Biochemist: The target is an SCP-2 sterol transfer family protein from Mycobacteriales: MSLSDPGWVEKTSRTIQTDPEFSLEARQAVFNFLLESGDHRYVVSFDRGQIAVRPNPTAADAWDFAVRGTADSWNRYLDKSDPDAEYRDVFGMWLQGPMSVTGDIKSRIVLEGDYRKLFANLQPLYVYLSKLQTV

The starting minibinder is: GLDLEAFKDADPEDVKKFKKAYEKLEKEAEEAKKKGDKELAKEFKQAADMMAEFAKSADEKKKNPDLYKRLFLAFIKKV

Backbone model:
Amino acid sequence: MSLSDPGWVEKTSRTIQTDPEFSLEARQAVFNFLLESGDHRYVVSFDRGQIAVRPNPTAADAWDFAVRGTADSWNRYLDKSDPDAEYRDVFGMWLQGPMSVTGDIKSRIVLEGDYRKLFANLQPLYVYLSKLQTV
Amino acid sequence: GLDLEAFKDADPEDVKKFKKAYEKLEKEAEEAKKKGDKELAKEFKQAADMMAEFAKSADEKKKNPDLYKRLFLAFIKKV
Repeated sequence: MSLSDPGWVEKTSRTIQTDPEFSLEARQAVFNFLLESGDHRYVVSFDRGQIAVRPNPTAADAWDFAVRGTADSWNRYLDKSDPDAEYRDVFGMWLQGPMSVTGDIKSRIVLEGDYRKLFANLQPLYVYLSKLQTV
Repeated sequence: GLDLEAFKDADPEDVKKFKKAYEKLEKEAEEAKKKGDKELAKEFKQAADMMAEFAKSADEKKKNPDLYKRLFLAFIKKV
């Protein structure tokens, strides 16, 4: 699966919405986040267990925080056969980037924006991104 | 400064490591700013702001203790 091809939106949204773990964890979640894979952008909206994904958002499309990565970072994350343990878990990818002092901060993913909303919705976000690996 | 409410019951050595990681990010942001690298300074500052907000998230720790513990340990592992 590749986030560079918007076909993933239809393939994943219904499957993840009906997943019991996601349904439980996202049942009260209301927020929007920007998912960026290289030059491809999506606003992912959570509304109490429902997911809507809008490709190619404009300035009028509001979001609370962003999860940004290169296309390569996301491709490696979504390929569960990738041998690098640092690409198996989104928190591993995230914390390796922002905490690096070598200047290679953008090699994996970056989280930015409303961190209060990020941490208020951390569990449903984590489950969503984890379920993307399995669809 | 960090507000460490979420970590009031944590191991003092782990809290010390968390503070060290935060202070390192603020130091790196300032050093990048002095070199005129505004994008790098912004990235380090955003990471430090994220850690500060995480440290204030006592209510979220109650809701998701296992995930919160994993993230806390990940922050201190980078020191």

Structural biologist: All the structures and all the shifts in binding here are computed predictions, with no measurement to confirm them.

Biochemist: What does Q46L, in the binder's second helix, do?

Structural biologist: Predicted affinity is higher. The glutamine only brushes target E112 and Y115, whereas leucine rests against E112 and its backbone hydrogen-bonds to Y115. Binder K42 also gains a salt bridge to E112, and binder Y68 meets target L122, so the helix may sit more snugly. This becomes the parent.

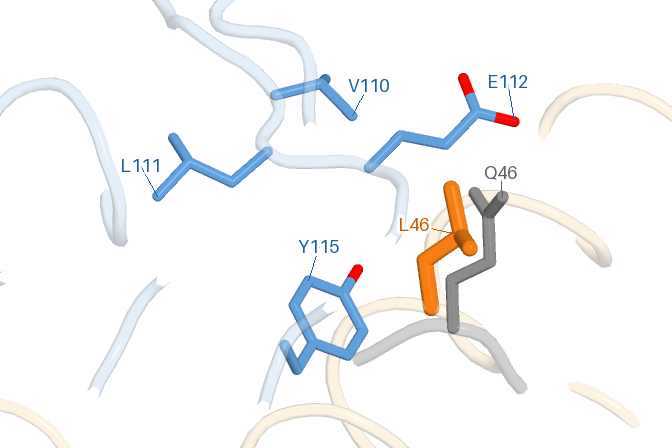
Q46L beside target E112 and Y115, with the old side chain gray, the new one orange and target residues blue. Throughout, dashed lines are the polar contacts of just the one model drawn; the description keeps to bonds found in a majority of the models.

Biochemist: And E43K, a turn earlier in that helix?

Structural biologist: It is predicted to bind far worse, and no reliable complex emerges. The glutamate merely grazes target P98 and I105, so lost packing explains little. Target R108 is nearby and might repel a lysine.

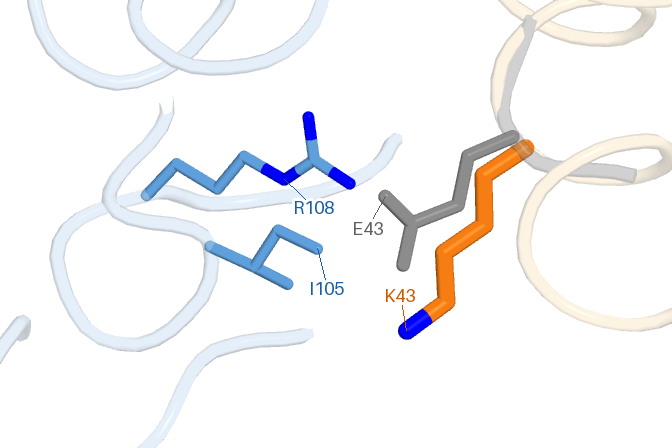
E43K on the parent's pose, near target I105 and R108.

Biochemist: How about M50D/E60R, in helices 2 and 3?

Structural biologist: The pair ranks far lower, with its placement uncertain. In the parent, M50 nestles among target W94, L111, Y115 and F119, while E60 lies against F119 and A120. Burying aspartate in that greasy patch is probably costly, but the two mutations can't be judged separately.

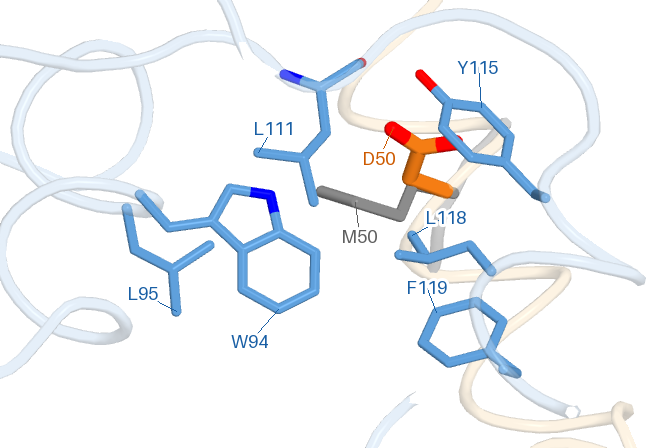
M50D on the parent's pose, among target W94, L111, Y115 and F119.

Biochemist: What if position 43 takes arginine, E43R?

Structural biologist: That is expected to hurt badly too, leaving no dependable pose. Two different cations now fail in place of a lightly contacting glutamate, which suggests positive charge is unwelcome near target R108.

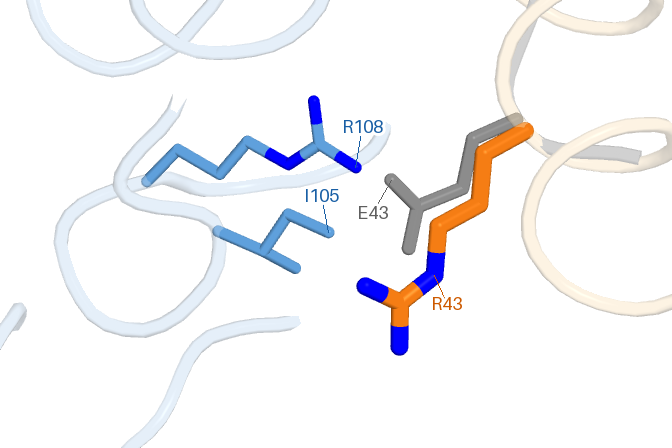
E43R on the parent's pose, near target I105 and R108.

Biochemist: And E43G/F44Y?

Structural biologist: Predicted affinity is lower, though less drastically. G43 just skims target M99 and V101. F44 sits against target P98, but tyrosine gives that up for a faint touch on T102. Lost packing, the missing acid or glycine's poor helix propensity could each contribute.

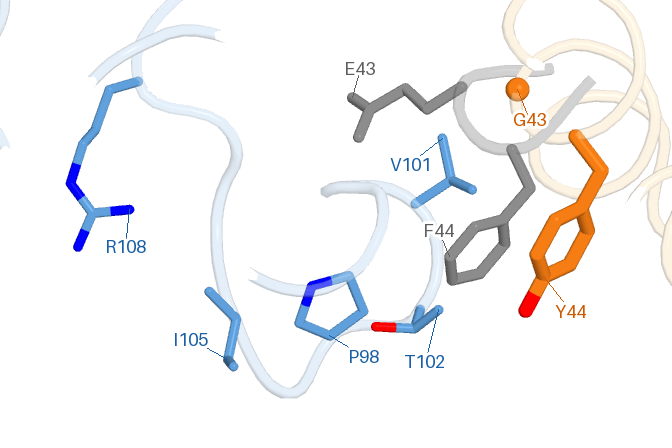
E43G/F44Y near target P98, V101, T102 and I105.

Biochemist: What happens with L67H, in the binder's fourth helix?

Structural biologist: It is predicted to weaken binding sharply, and the complex can't be modelled with confidence. Leucine fills a niche formed by target F91, L122, Q123 and Y126. A flat, polar imidazole is presumably a poor match for those largely nonpolar walls.

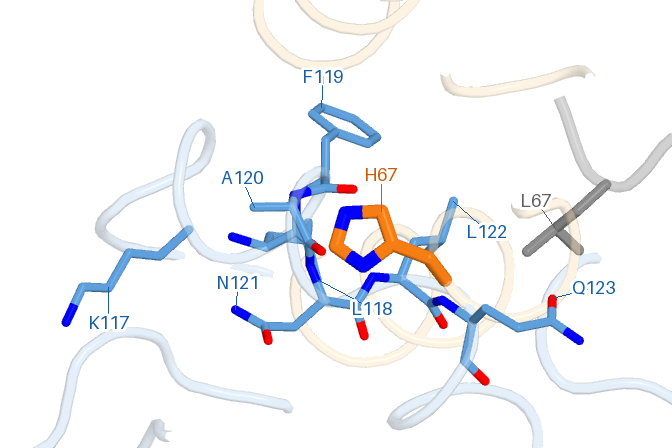
L67H on the parent's pose, near target F119, L122 and Q123.

Biochemist: What about K78L, near the binder's C-terminus?

Structural biologist: It ranks about the same. Lysine lies along target M99 and V101, while leucine reaches only M99. Binder L71 gains target F119, but binder Y68 loses its contacts with L122 and the F119 backbone. The changes may cancel, and the parent keeps its lysine.

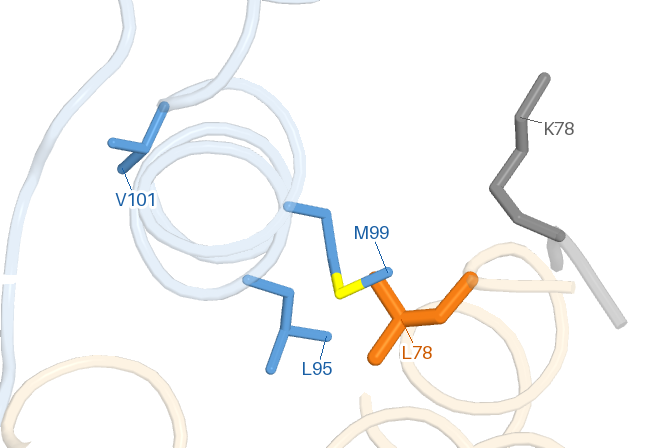
K78L beside target L95, M99 and V101.

Biochemist: And M50T, by itself?

Structural biologist: Predicted affinity is much lower, with no trustworthy binding mode. Threonine is short, polar and branched near the backbone, so it probably can't span target W94, L111, Y115 and F119 as methionine does. Position 50 matters even with E60 intact.

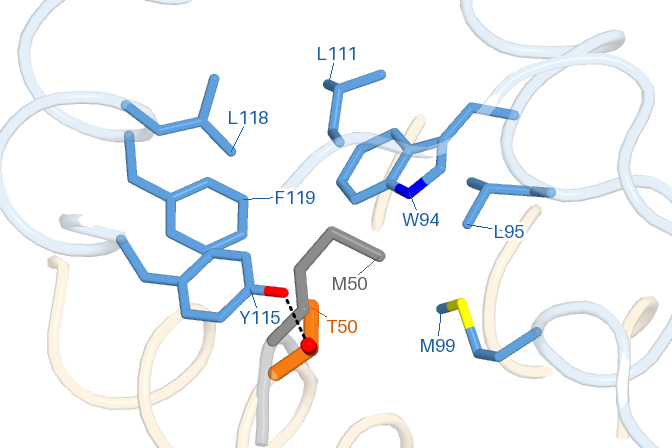
M50T among target W94, L111, Y115 and F119.

Biochemist: How does L67Y fare?

Structural biologist: It ranks far lower, and its docking is unresolved. Tyrosine offers plenty of nonpolar surface, but its rigid ring probably overfills the space leucine occupies between target F91, L122, Q123 and Y126. As with histidine, shape seems to count.

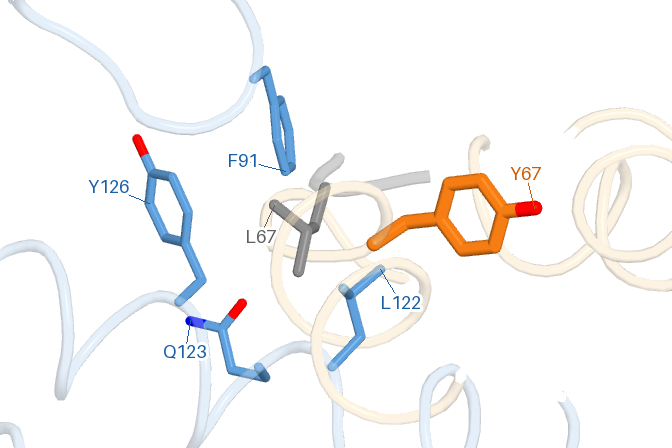
L67Y on the parent's pose, beside target F91, L122, Q123 and Y126.

Biochemist: And A74P, farther along helix 4?

Structural biologist: The design is predicted to bind much worse and has no convincing pose. Alanine has only marginal contact with target L95. Proline lacks a backbone amide hydrogen, so the likelier problem is distortion of the helix carrying binder L67, R70 and L71.

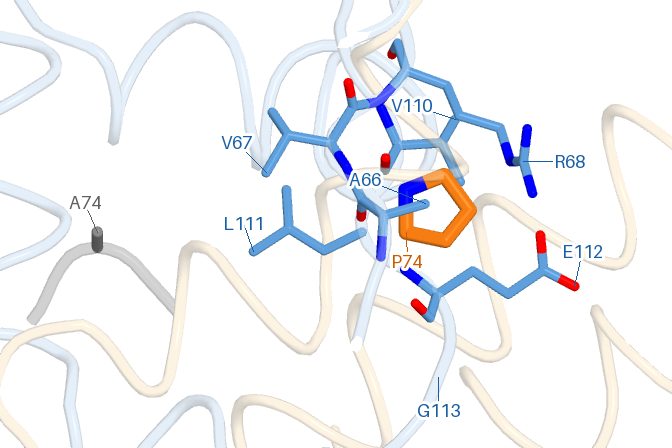
A74P on the parent's pose, with target V110, L111 and E112 among the residues drawn.

Biochemist: What does L71R do?

Structural biologist: It is expected to hurt severely, and the binder's placement becomes unreliable. Leucine presses against target F91 and W94. Arginine would push a long, charged group into that aromatic patch, probably at a steep desolvation cost.

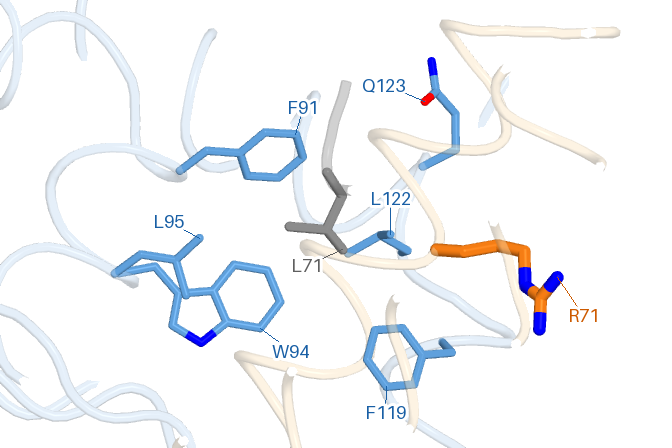
L71R on the parent's pose, among target F91, W94, L95 and F119.

Biochemist: And F54L, back in helix 2?

Structural biologist: Predicted affinity is far lower, without a credible complex. F54 leans on target F119. Leucine is hydrophobic too, so the ring's reach or flat face may be what matters, either against F119 or within the binder.

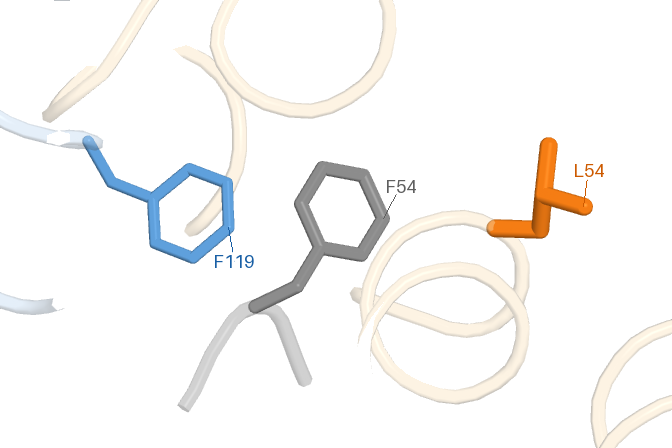
F54L on the parent's pose, beside target F119.

Biochemist: What about N64D, in the loop before helix 4?

Structural biologist: That is predicted to weaken binding greatly, with no arrangement well supported. Asparagine rests on target Q123. Aspartate is nearly the same size, which points to the lost amide or the added charge, perhaps repelled by nearby target E25.

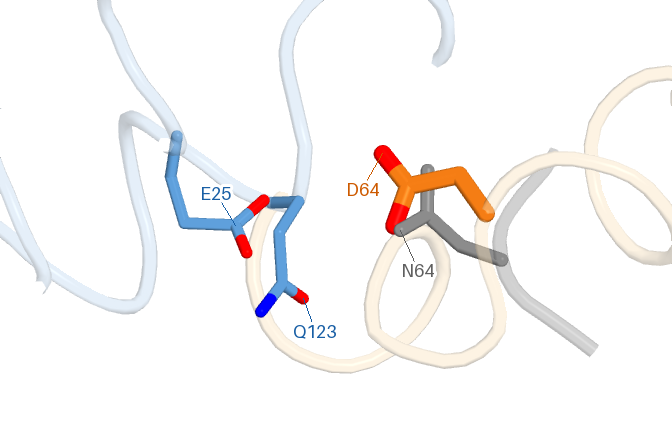
N64D on the parent's pose, near target E25 and Q123.

Biochemist: How does R70K, in helix 4, turn out?

Structural biologist: It is expected to help. Lysine keeps arginine's salt bridge to target D89, its packing on F91 and its hydrogen bond to Y126, so the local contacts don't explain the gain. Elsewhere, binder E43 meets target V110 and binder K78 pairs with target E86. This is the new parent.

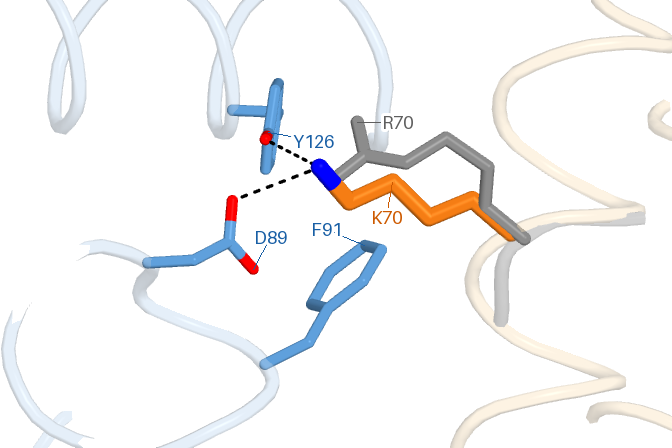
R70K beside target D89, F91 and Y126.

Biochemist: And L25N, in the binder's first helix?

Structural biologist: It ranks higher and is carried forward. Leucine lies against target P98 and M99, whereas asparagine only brushes M99. Contacts don't account for this improvement, but the position apparently needn't be hydrophobic.

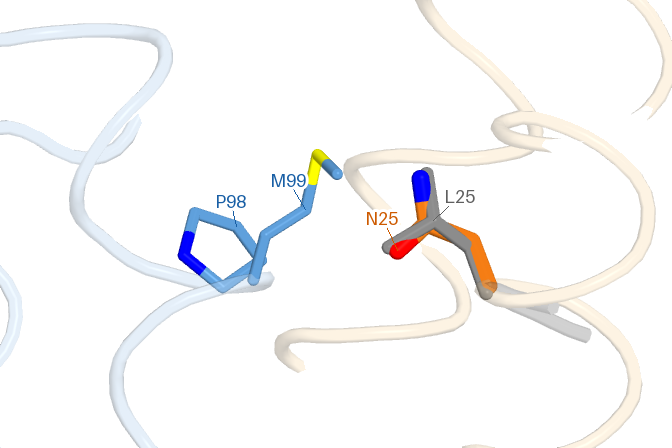
L25N near target P98 and M99.

Biochemist: What does E60Y/L67I do?

Structural biologist: The pair is predicted to strengthen binding. Y60 keeps the glutamate's contacts with target F119 and A120 and adds R116, plausibly through its broad ring. I67 touches F91, L122, Q123 and Y126, just as leucine does. Binder K70 trades its hydrogen bond to Y126 for packing, and binder D49 leaves target Y115. Neither mutation can be credited alone, and both enter the parent.

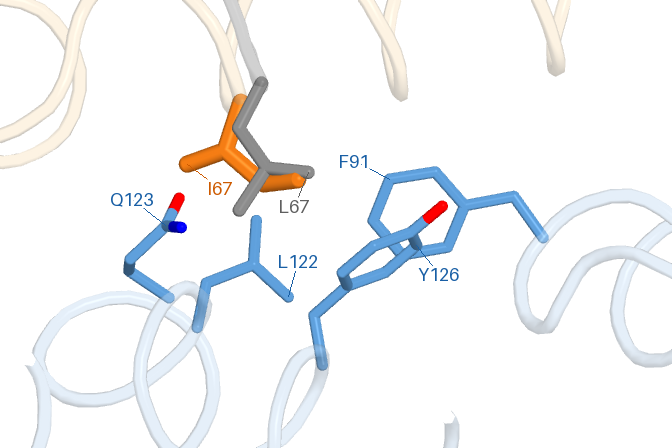
L67I among target F91, L122, Q123 and Y126.

Biochemist: And I67N on that background?

Structural biologist: Predicted affinity is much lower. Asparagine keeps target F91 and hydrogen-bonds to Q123, but loses L122 and Y126. Binder L71 gains target W94, while binder E43, Y60 and K70 lose packing on V110, F119 and Y126, respectively. One hydrogen bond seems a poor exchange for a filled hydrophobic niche.

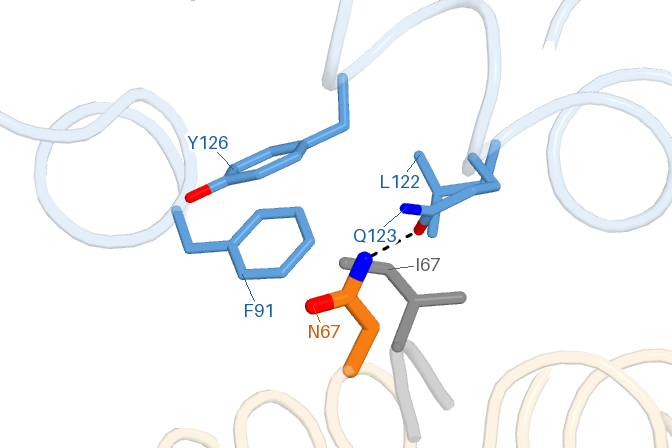
I67N among target F91, L122, Q123 and Y126.

Biochemist: What about M50W?

Structural biologist: It is predicted to bind far worse. Tryptophan retains target Y115 and F119 and reaches W94 and L95, but loses L111. Binder L71 gains L95, while binder K77 loses a salt bridge to target E86. Alongside the threonine result, this suggests the site needs methionine's flexible fit, which bulk can't replace.

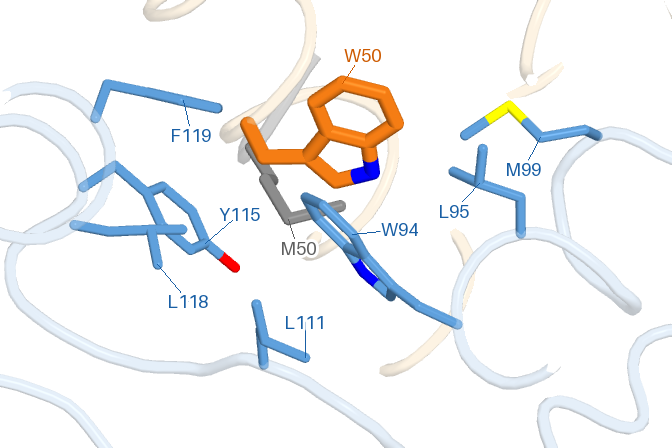
M50W among target W94, L95, L111, Y115 and F119.

Biochemist: And N25D/F75D?

Structural biologist: It ranks far lower, and the binder adopts a different pose. Position 25 goes from skimming target P98 and M99 to skimming Y115 and R116. F75 covers target L95, whereas D75 has no lasting partner. Losing that hydrophobic contact is a plausible cause, though the charge at 25 may contribute.

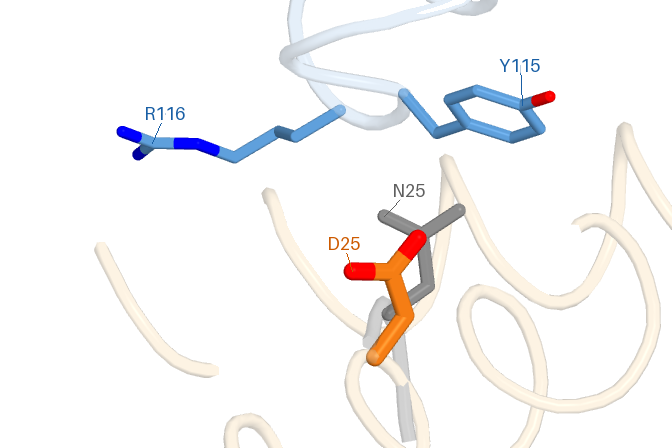
N25D near target Y115 and R116, with the parent laid onto the new pose.

Biochemist: Which design comes out best overall?

Structural biologist: The one carrying L25N/Q46L/E60Y/L67I/R70K. It is predicted to bind far better than the start, with a confidently modelled interface: GLDLEAFKDADPEDVKKFKKAYEKNEKEAEEAKKKGDKELAKEFKLAADMMAEFAKSADYKKKNPDIYKKLFLAFIKKV

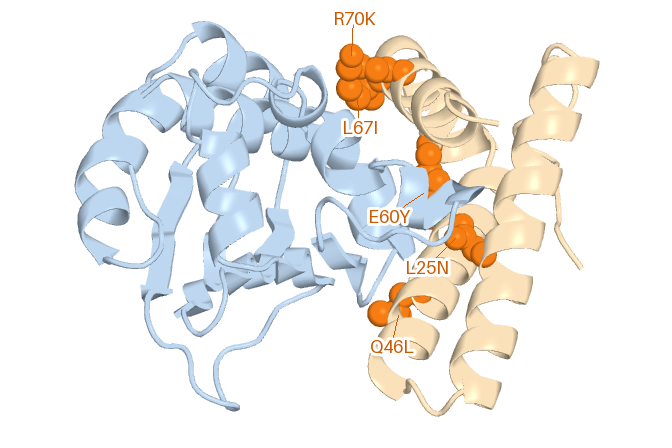
The final complex, with the target pale blue, the binder pale orange and side chains that differ from the start as orange spheres.

Biochemist: So what does this target want from a binder?

Structural biologist: The predictions favor a closely fitted hydrophobic core, mostly from helices 2 and 4. That means methionine at binder position 50 against target L111, Y115 and F119, phenylalanine at 54 against F119, and leucine at 71 against F91, F119 and L122. Position 67 takes leucine or isoleucine between target F91, L122, Q123 and Y126.

Around that core, they favor binder L46 beside target E112 and Y115, and a polar asparagine at 25. The best design also has Y60 over target R116, F119 and A120, F44 on P98 and F75 on L95, though those positions change only in paired mutations. Binder lysines 42, 70 and 77 form salt bridges with target E112, D89 and E86, respectively.

They disfavor polar, charged or ill-fitting side chains in the core, positive charge at 43, aspartate at 64 and proline at 74. Extra hydrophobic bulk is expected to hurt where the fit already looks close, as at 50 and 67.